# Tuning a minibinder against a Lactobacillus Clp protease subunit

A phenylalanine on one of the target's helices is the landmark of this site, with side chains from two binder helices and a loop gathered around it. The target is the proteolytic subunit of the ATP-dependent Clp protease from Lactobacillus, and the binder is a three-helix protein of 71 residues.

Target sequence: MKKIAIKGPIIDDQTGEFMTMFGADSYAYPSKLAKDLKDAGGDDVVLEINSPGGYTSSGAEMYTALKEYSGKIEAHIVGEADSAGSFVAMSADKVLMSPMAMMMIHRASGGNQGTSTDMQSTAQALDELDQNIVNAYVAKTGKSKEDIYQLMQKTTWMNAETAVKNGFADGLMEFDDTRSDQVQEPAFVNAAIPIPHLKDDMIEKLKAFIESQKTNDVDKPTQENTNKKITKTELVNHKLGLLFGGK

Starting binder sequence: MSKDEQIQRIAEKMESFYDSLEESGGKLNDELMEQAREILRELMEAFAKYNQNPSDLDDLLELFVEMLTDF

In silico complex, binder last:
Amino acid sequence: MKKIAIKGPIIDDQTGEFMTMFGADSYAYPSKLAKDLKDAGGDDVVLEINSPGGYTSSGAEMYTALKEYSGKIEAHIVGEADSAGSFVAMSADKVLMSPMAMMMIHRASGGNQGTSTDMQSTAQALDELDQNIVNAYVAKTGKSKEDIYQLMQKTTWMNAETAVKNGFADGLMEFDDTRSDQVQEPAFVNAAIPIPHLKDDMIEKLKAFIESQKTNDVDKPTQENTNKKITKTELVNHKLGLLFGGK
Amino acid sequence: MSKDEQIQRIAEKMESFYDSLEESGGKLNDELMEQAREILRELMEAFAKYNQNPSDLDDLLELFVEMLTDF
């Protein structure tokens, strides 16, 4: 049985792939899950979940990939499954929770800028997203849509026993007395990790940089390096001062 | 290590990395990739320790991307 981790905030593929490339592996994203499912090759899978949630669209893509997977999926909530983390867990054939684990469900949220018409359209989109999320919980729990919506409206936290009683989990995890060889996972802390958001211009810079790594292209600026270095040093020191210079 | 000493060390690593990346023509070899990973790890550790505003995470990542892309 293959183990697949869904740990940390759920983010977009571009940001997630960048963070992983540079050793920041505390995020979950759809392309990472898709690769892990492909590597599992249709074998039965244990999902180890410890996620505060994140982007609903990324969570929806992950839910879809898990529902389309040919093998059996057993979700183990080992820390928390909150927001998008909880509805991703609902895609599994069986959901078990550690006795120390928590689950939270709530309504979709978002924002926009623009005209009053744009704001009304955004509100309508959030209502539609809520209905998609409601349907995922209904499919797992068998509760009515209205009951699920009311639980989401209140921002409902459940310990493992409450989640089982309400049909969000199928049971508690049982721990084996005998040890076997197993892959060591990075330790996670309970502290919330902020969700990164890379702006479009930063994504464009990253794409250009990644493309430049695929060739031996010697495309250098014609300007002299000394002037560029002095400006870069000033920028680094300025930005480090902004990030860390408050007293 | 004091806050100022930790931030100064990060700044020195970023400047050294920038020089080495420029010498390589903007190409990340294995050594430069490991240096970049270490810099990001240290930035994230300093951010967690001295965090005053969670929204500054995006600015930290922007700084790191700019180190790589030589804008």
């Amino acid at each position: 049985m293959k183990k697949i981790a869904i740990k940390g905030p759920i983010i977009d593929d571009q940001t997630g792939e960048f963070m992983t490339m540079f050793g920041a592996d505390s995020y979950a994203y759809p392309s990472k899950l898709a690769k892990d499912l492909k590597d599992a090759g249709g074998d039965d899978v244990v999902l180890e979940i410890n996620s505060p949630g994140g982007y609903t669209s990324s969570g929806a893509e992950m839910y879809t990939a898990l529902k389309e997977y040919s093998g059996k999926i057993e979700a183990h909530i080992v820390g928390e499954a909150d927001s998008a983390g909880s509805f991703v867990a609902m895609s599994a054939d069986k959901v078990l929770m550690s006795p120390m684990a928590m689950m939270m469900i709530h309504r979709a949220s978002g924002g926009n800028q623009g005209t009053s018409t744009d704001m009304q359209s955004t509100a309508q989109a959030l209502d539609e997203l809520d209905q998609n999320i409601v349907n995922a919980y209904v499919a797992k729990t068998g509760k009515s849509k209205e009951d699920i919506y009311q639980l989401m409206q209140k921002t409902t936290w459940m310990n493992a026993e409450t989640a089982v009683k309400n049909g969000f989990a199928d049971g508690l995890m049982e721990f084996d007395d005998t040890r076997s060889d197993q892959v060591q996972e990075p330790a996670f802390v309970n502290a919330a990790i902020p969700i990164p958001h890379l702006k479009d211009d930063m994504i464009e810079k990253l794409k250009a940089f990644i493309e430049s790594q695929k060739t031996n292209d010697v495309d250098k600026p014609t300007q002299e390096n000394t002037n560029k270095k002095i400006t870069k040093t000033e920028l680094v020191n300025h930005k480090l001062g902004l990030l860390f210079g408050g007293k | 290590m004091s806050k100022d000493e930790q931030i100064q060390r990060i700044a020195e690593k970023m400047e050294s990395f920038y020089d080495s990346l420029e010498e390589s023509g903007g190409k990340l070899n294995d050594e430069l990739m490991e240096q970049a990973r270490e810099i990001l790890r240290e930035l994230m550790e300093a951010f967690a320790k001295y965090n005053q505003n969670p929204s500054d995470l995006d600015d930290l990542l922007e700084l790191f991307v700019e180190m790589l892309t030589d804008f």

All structures and effects on binding here are a prediction model's estimates, and none has been measured. Every mutation is in the binder, and each mutant is compared with the parent sequence, the best design up to that point.

## 1. A11E, D19E, L40F

Computed binding drops sharply with A11E, D19E and L40F, and the mutant cannot be placed reliably. In the parent sequence, Ala11 grazes target Asn237 and Leu240, Asp19 pairs with target Lys229, and Leu40 rests against target Phe22. A charge beside leucine or crowding between rings could be responsible, but the effects cannot be separated.

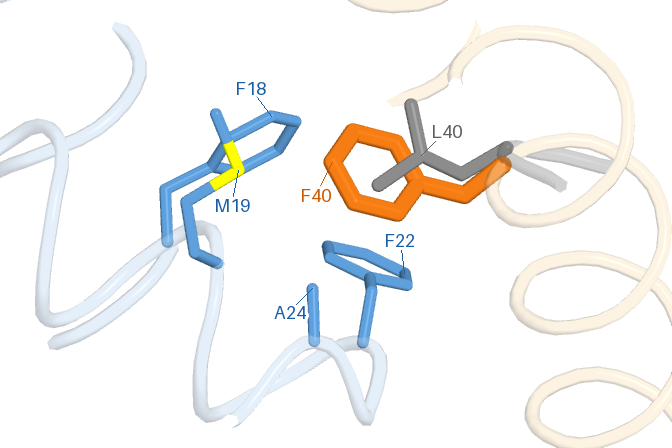
L40F near target Phe18, Met19 and Phe22, with the old side chain gray, the new one orange and target residues blue. Each close-up shows one of several predicted models, with close polar atoms joined by dashes; a bond that most other predictions lack is treated as absent in the text.

## 2. A11L

A11L alone is predicted to bind more weakly. The leucine reaches from helix 1 to target Asn237 and Leu240, but the following binder loop loses hydrogen bonds to target Ser212 and Gln213. The local gain may cost a better fit elsewhere.

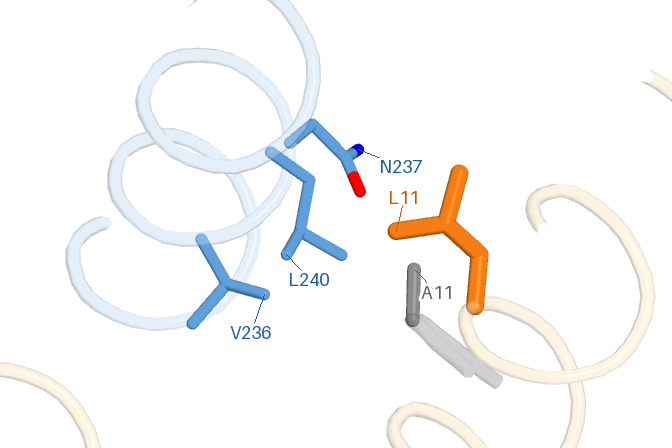
A11L beside target Val236, Asn237 and Leu240.

## 3. I7V, Y18H, L63D

Together, I7V, Y18H and L63D are predicted to destabilize the complex. The shorter Val7 lets go of target Leu240 and Phe244, and His18 leaves target Lys232 for the backbone of Ile230. Asp63 forms a salt bridge with target Lys239 but gives up Val236 and Leu240. The binder shifts, and its new polar contacts apparently fail to repay the lost hydrophobic ones.

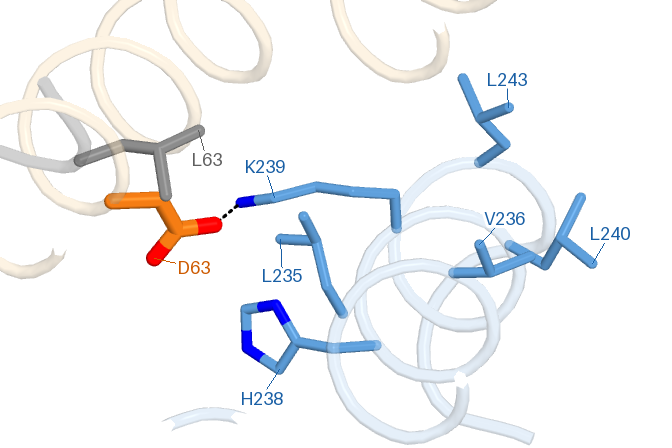
L63D among target Leu235, Val236, Lys239 and Leu240.

## 4. Y18F, D19L, Q52D

The combination of Y18F, D19L and Q52D is computed to be highly unfavorable, and no dependable complex emerges. Binder Tyr18, which lies against target Lys232, loses its hydroxyl, and Leu19 cannot keep the salt bridge to target Lys229. Binder Gln52 has no lasting target contact, so the helix 1 mutations are plausible but unproven causes.

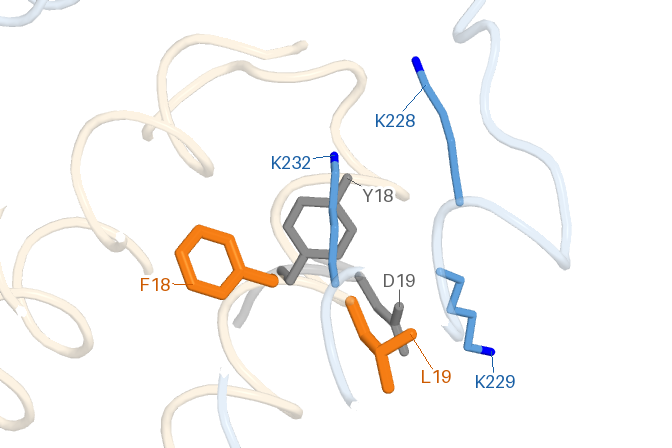
Y18F and D19L near target Lys228, Lys229 and Lys232.

## 5. D58Y

With D58Y, computed binding goes down steeply. Asp58, on binder helix 3, touches target His197 and hydrogen-bonds to its backbone. A bulky tyrosine probably cannot reproduce this short polar link, although the mutant's placement is too uncertain to show it.

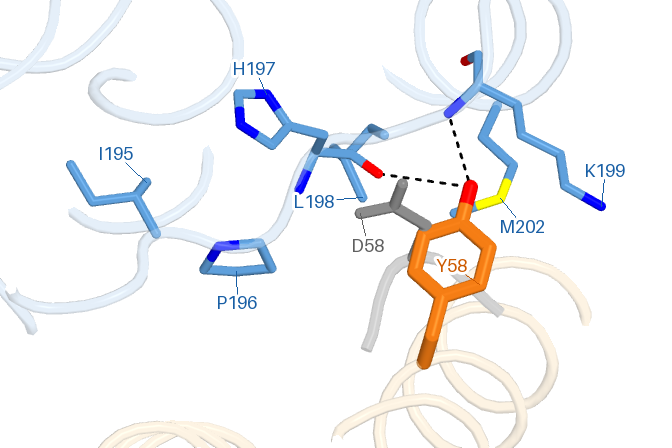
D58Y beside target Pro196, His197 and Leu198.

## 6. K3R, L57Q, L63I

The mutant carrying K3R, L57Q and L63I is predicted to bind more weakly. Arg3 preserves the contacts with target Phe244. Gln57 still meets target Pro194 and Pro196, while Ile63 exchanges target Val236 and Leu240 for Leu243. A polar amide may suit the proline rings less well than leucine does, or the repacking at position 63 may be costly.

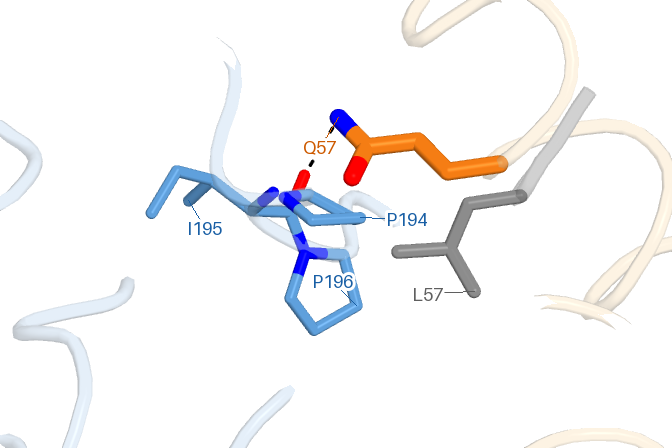
L57Q next to target Pro194, Ile195 and Pro196.

## 7. K3I, I10F, L60V

Introducing K3I, I10F and L60V lowers computed binding. Phe10 gains contact with target Leu240, and Val60 stays against target Leu243. Ile3 still touches target Phe244 but has no amine to donate to its backbone, a loss that may contribute.

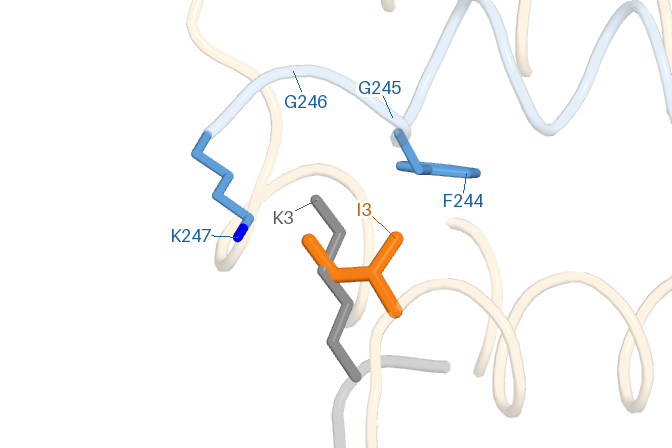
K3I near target Phe244, Gly245 and Lys247.

## 8. K27F, E66W, T69W

The aromatic mutations K27F, E66W and T69W are computed to be unfavorable. Both tryptophans find surfaces, Trp66 on target Lys232, Leu235 and Val236, and Trp69 on target Ala208 and Phe209. However, position 66 loses its salt bridge to target Lys239, and position 27 its hydrogen bonds to the backbone of target Ser212 and Thr215. Added bulk seems a poor substitute for these links.

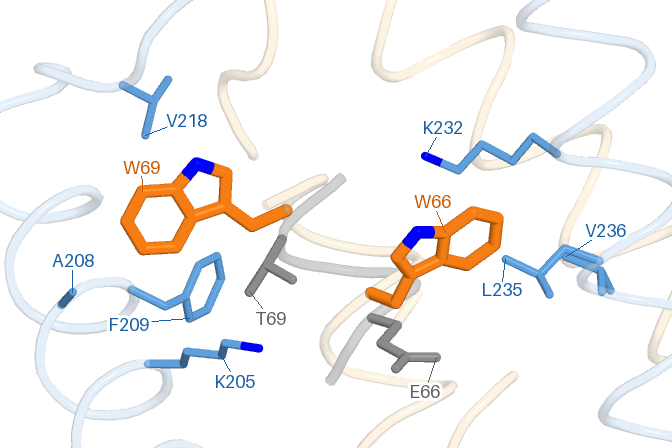
T69W and E66W with target Ala208, Phe209, Lys232 and Leu235.

## 9. Q52L, D58N, V65E

Q52L, D58N and V65E are predicted to destabilize the complex severely, leaving no trustworthy arrangement. Binder Val65 sits among target Phe18, Met202 and Leu206, where a glutamate would probably shed water without finding a partner for its charge. Asn58 may also disturb the backbone hydrogen bond to target His197.

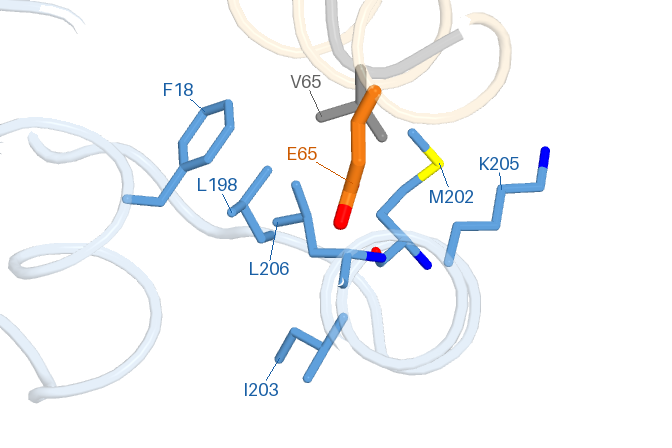
V65E, laid onto the parent sequence's pose, among target Phe18, Met202 and Leu206.

## 10. L57F

Computed binding goes up with L57F. Near the start of helix 3, Phe57 meets the same target residues as leucine, Pro194 and Pro196, and binder Met44 gains contact with target Ala24. Aromatic faces often stack well on proline rings, which may explain the gain. This mutant becomes the parent sequence.

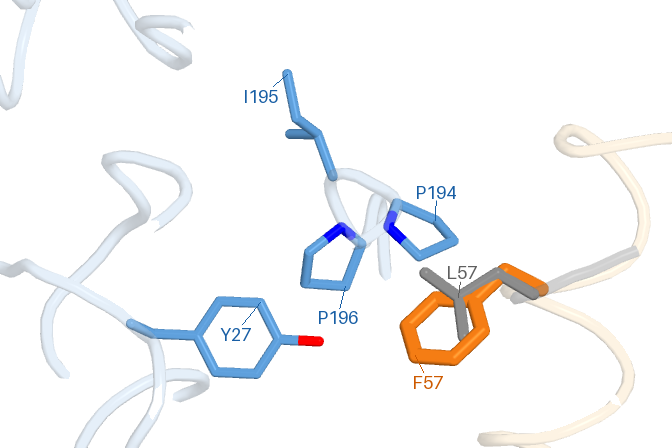
L57F with target Tyr27, Pro194 and Pro196.

## 11. M1P, R37K, E66N

With M1P, R37K and E66N, the binder is predicted to bind far more weakly, and its position is unresolved. Binder Met1 has no lasting target contact, whereas Arg37 hydrogen-bonds to the backbone of target Met21 and Glu66 pairs with target Lys239. Both links are at risk, but this mutant cannot show which mutation matters.

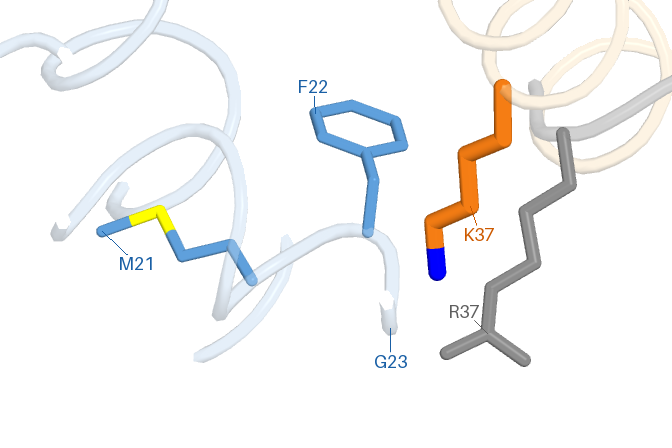
R37K beside target Met21, Phe22 and Gly23.

## 12. A36G, L40M, V65I

A36G, L40M and V65I are predicted to stabilize the complex. Gly36 retains little contact with target Phe22, but the flexible Met40 spreads across target Phe18, Met19 and Phe22. Ile65 adds target Leu198 to valine's contacts with Phe18, Met202 and Leu206. Fuller hydrophobic packing is a likely reason, though no mutation is isolated. All three enter the parent sequence.

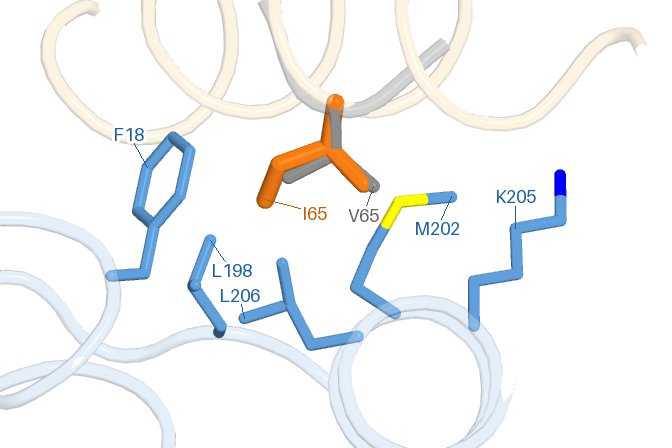
V65I among target Phe18, Leu198, Met202 and Leu206.

## 13. L61F, I65F, E66Q

A large fall in computed binding follows L61F, I65F and E66Q. The rings keep their predecessors' partners and also reach target Thr15 and Gln14, while Gln66 leaves target Met202 to hydrogen-bond with Thr231. The binder moves, and its Ile7 loses target Leu240 and Phe244. Two rings may be more than this patch can hold.

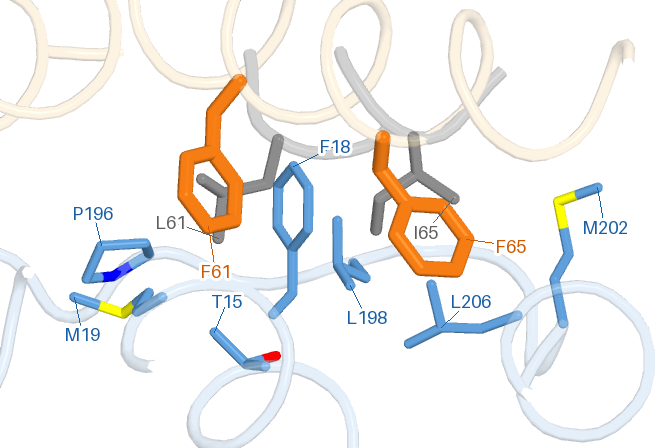
I65F and L61F with target Phe18, Met19, Leu198 and Met202.

## 14. I7M, F57Y, D58W

Combining I7M, F57Y and D58W is computed to be strongly unfavorable. Met7 keeps target Phe244 but loses Leu240, and Tyr57 leaves the target prolines to hydrogen-bond with target Tyr27. Trp58 lies along target Ile195, Pro196 and Leu198 without the backbone bond to His197. As with D58Y, this suggests that a ring cannot replace the aspartate.

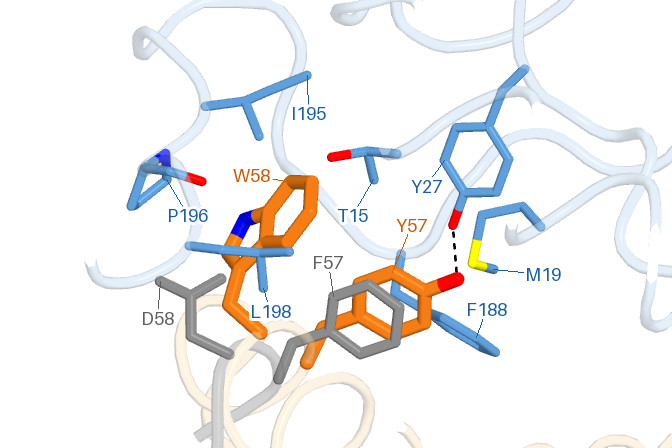
D58W and F57Y near target Tyr27, Ile195, Pro196 and Leu198.

## 15. S2T

S2T leaves computed binding about the same. Neither side chain engages the target steadily from the binder's N-terminus. Binder Asp70 loses a salt bridge to target Lys232 at no evident cost. The parent sequence keeps serine.

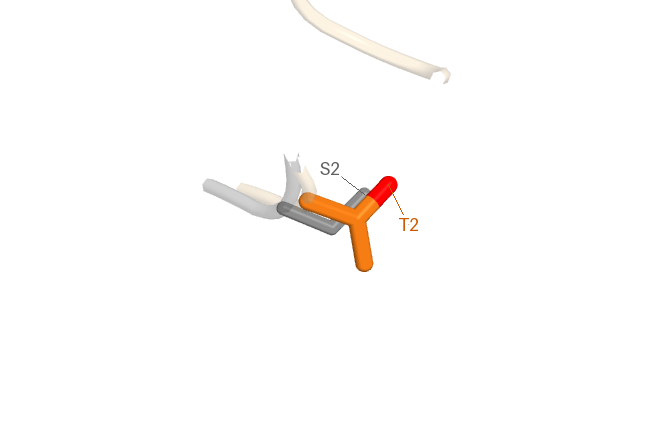
S2T, with no target residue close enough to draw.

## 16. I7Y, L61Y, F64M

Much weaker binding is predicted for I7Y, L61Y and F64M. Tyr7 moves from target Leu240 and Phe244 to Leu243, and Tyr61 hydrogen-bonds to target Thr15 as the binder shifts. Met64 only brushes target Phe18 and Phe22, both of which the original ring engages. Losing this aromatic cluster and crowding position 61 are both plausible causes.

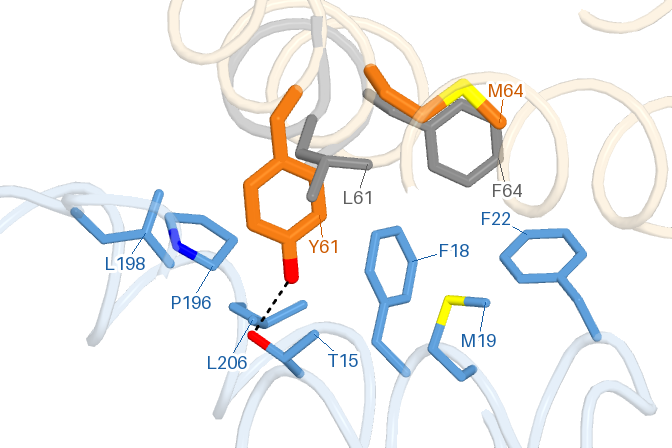
L61Y and F64M with target Thr15, Phe18, Phe22 and Pro196.

## 17. R37K, F47Y, A48R

The helix 2 mutant with R37K, F47Y and A48R is predicted to bind more tightly. Lys37 stays on target Phe22 but drops the backbone bond to Met21. Tyr47 leaves target Phe244 and lies along Ile193, Pro194 and Pro196. Arg48 reaches where alanine cannot, touching target Ile193 and hydrogen-bonding to Ser26.

The binder shifts, and helix 1 trades some earlier contacts for salt bridges from its Asp4 and Asp19 to target Lys247 and Lys232. The new contacts seem to outweigh the losses. R37K also appears in mutant 11, so it is tolerated at least in this company. All three mutations are carried forward.

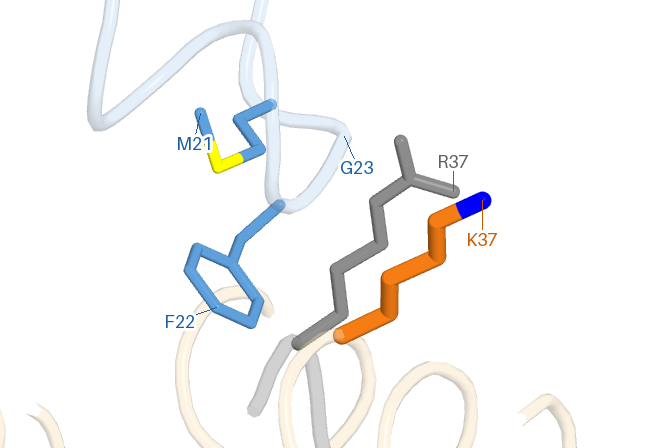
R37K near target Met21, Phe22 and Gly23.

## 18. D4N, M14I, D56W

After D4N, M14I and D56W, computed binding is essentially unchanged. Asn4 swaps the salt bridge with target Lys247 for contact with Phe244, Trp56 reaches target Leu243, and position 14 remains unengaged. Gains and losses may cancel, and the parent sequence stays as it is.

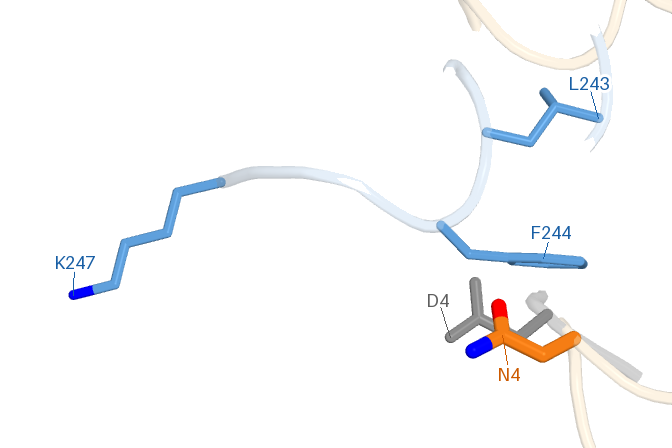
D4N beside target Leu243, Phe244 and Lys247.

## What this target wants from a binder

The best design is mutant 17, which carries A36G, R37K, L40M, F47Y, A48R, L57F and V65I. It is predicted to bind far more tightly than the starting binder, with a confidently modelled interface.

Final binder sequence: MSKDEQIQRIAEKMESFYDSLEESGGKLNDELMEQGKEIMRELMEAYRKYNQNPSDFDDLLELFIEMLTDF

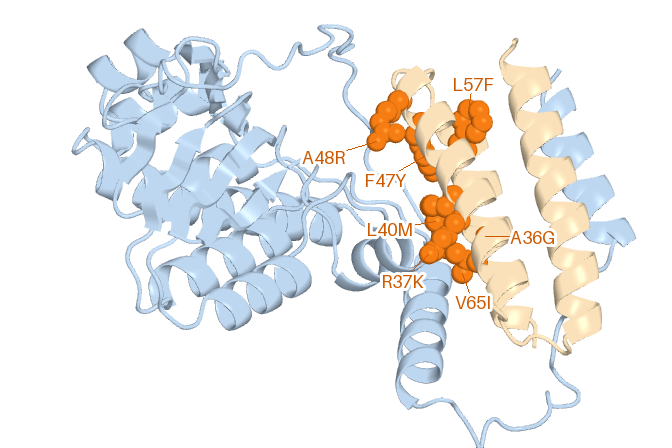
The whole final complex, with the target pale blue, the binder pale orange and side chains that differ from the start as orange spheres.

The predictions favor a hydrophobic center on binder helices 2 and 3. Binder Met40, Phe64 and Leu68 surround target Phe18 and Phe22, while binder Leu61 and Ile65 cover the surface from target Pro196 to Leu206. Medium-sized nonpolar side chains appear to suit positions 40, 61 and 65. Every mutant with a ring at one of them has much lower computed binding, though each carries other mutations too.

Along the target loop from Ile193 to His197, the predictions favor binder Asp58 for its backbone hydrogen bond, and Tyr47 with Arg48 as part of a set. Phenylalanine at binder position 57 is the only mutation with a predicted gain on its own, although it is not among the final design's steady contacts.

At the edge, the predictions support keeping binder Asp19 near the target's lysines, while the charge at position 4 looks negotiable. They argue against a charge in the hydrophobic center, a bulky residue at position 58, and larger side chains that add contact at the expense of the surrounding fit.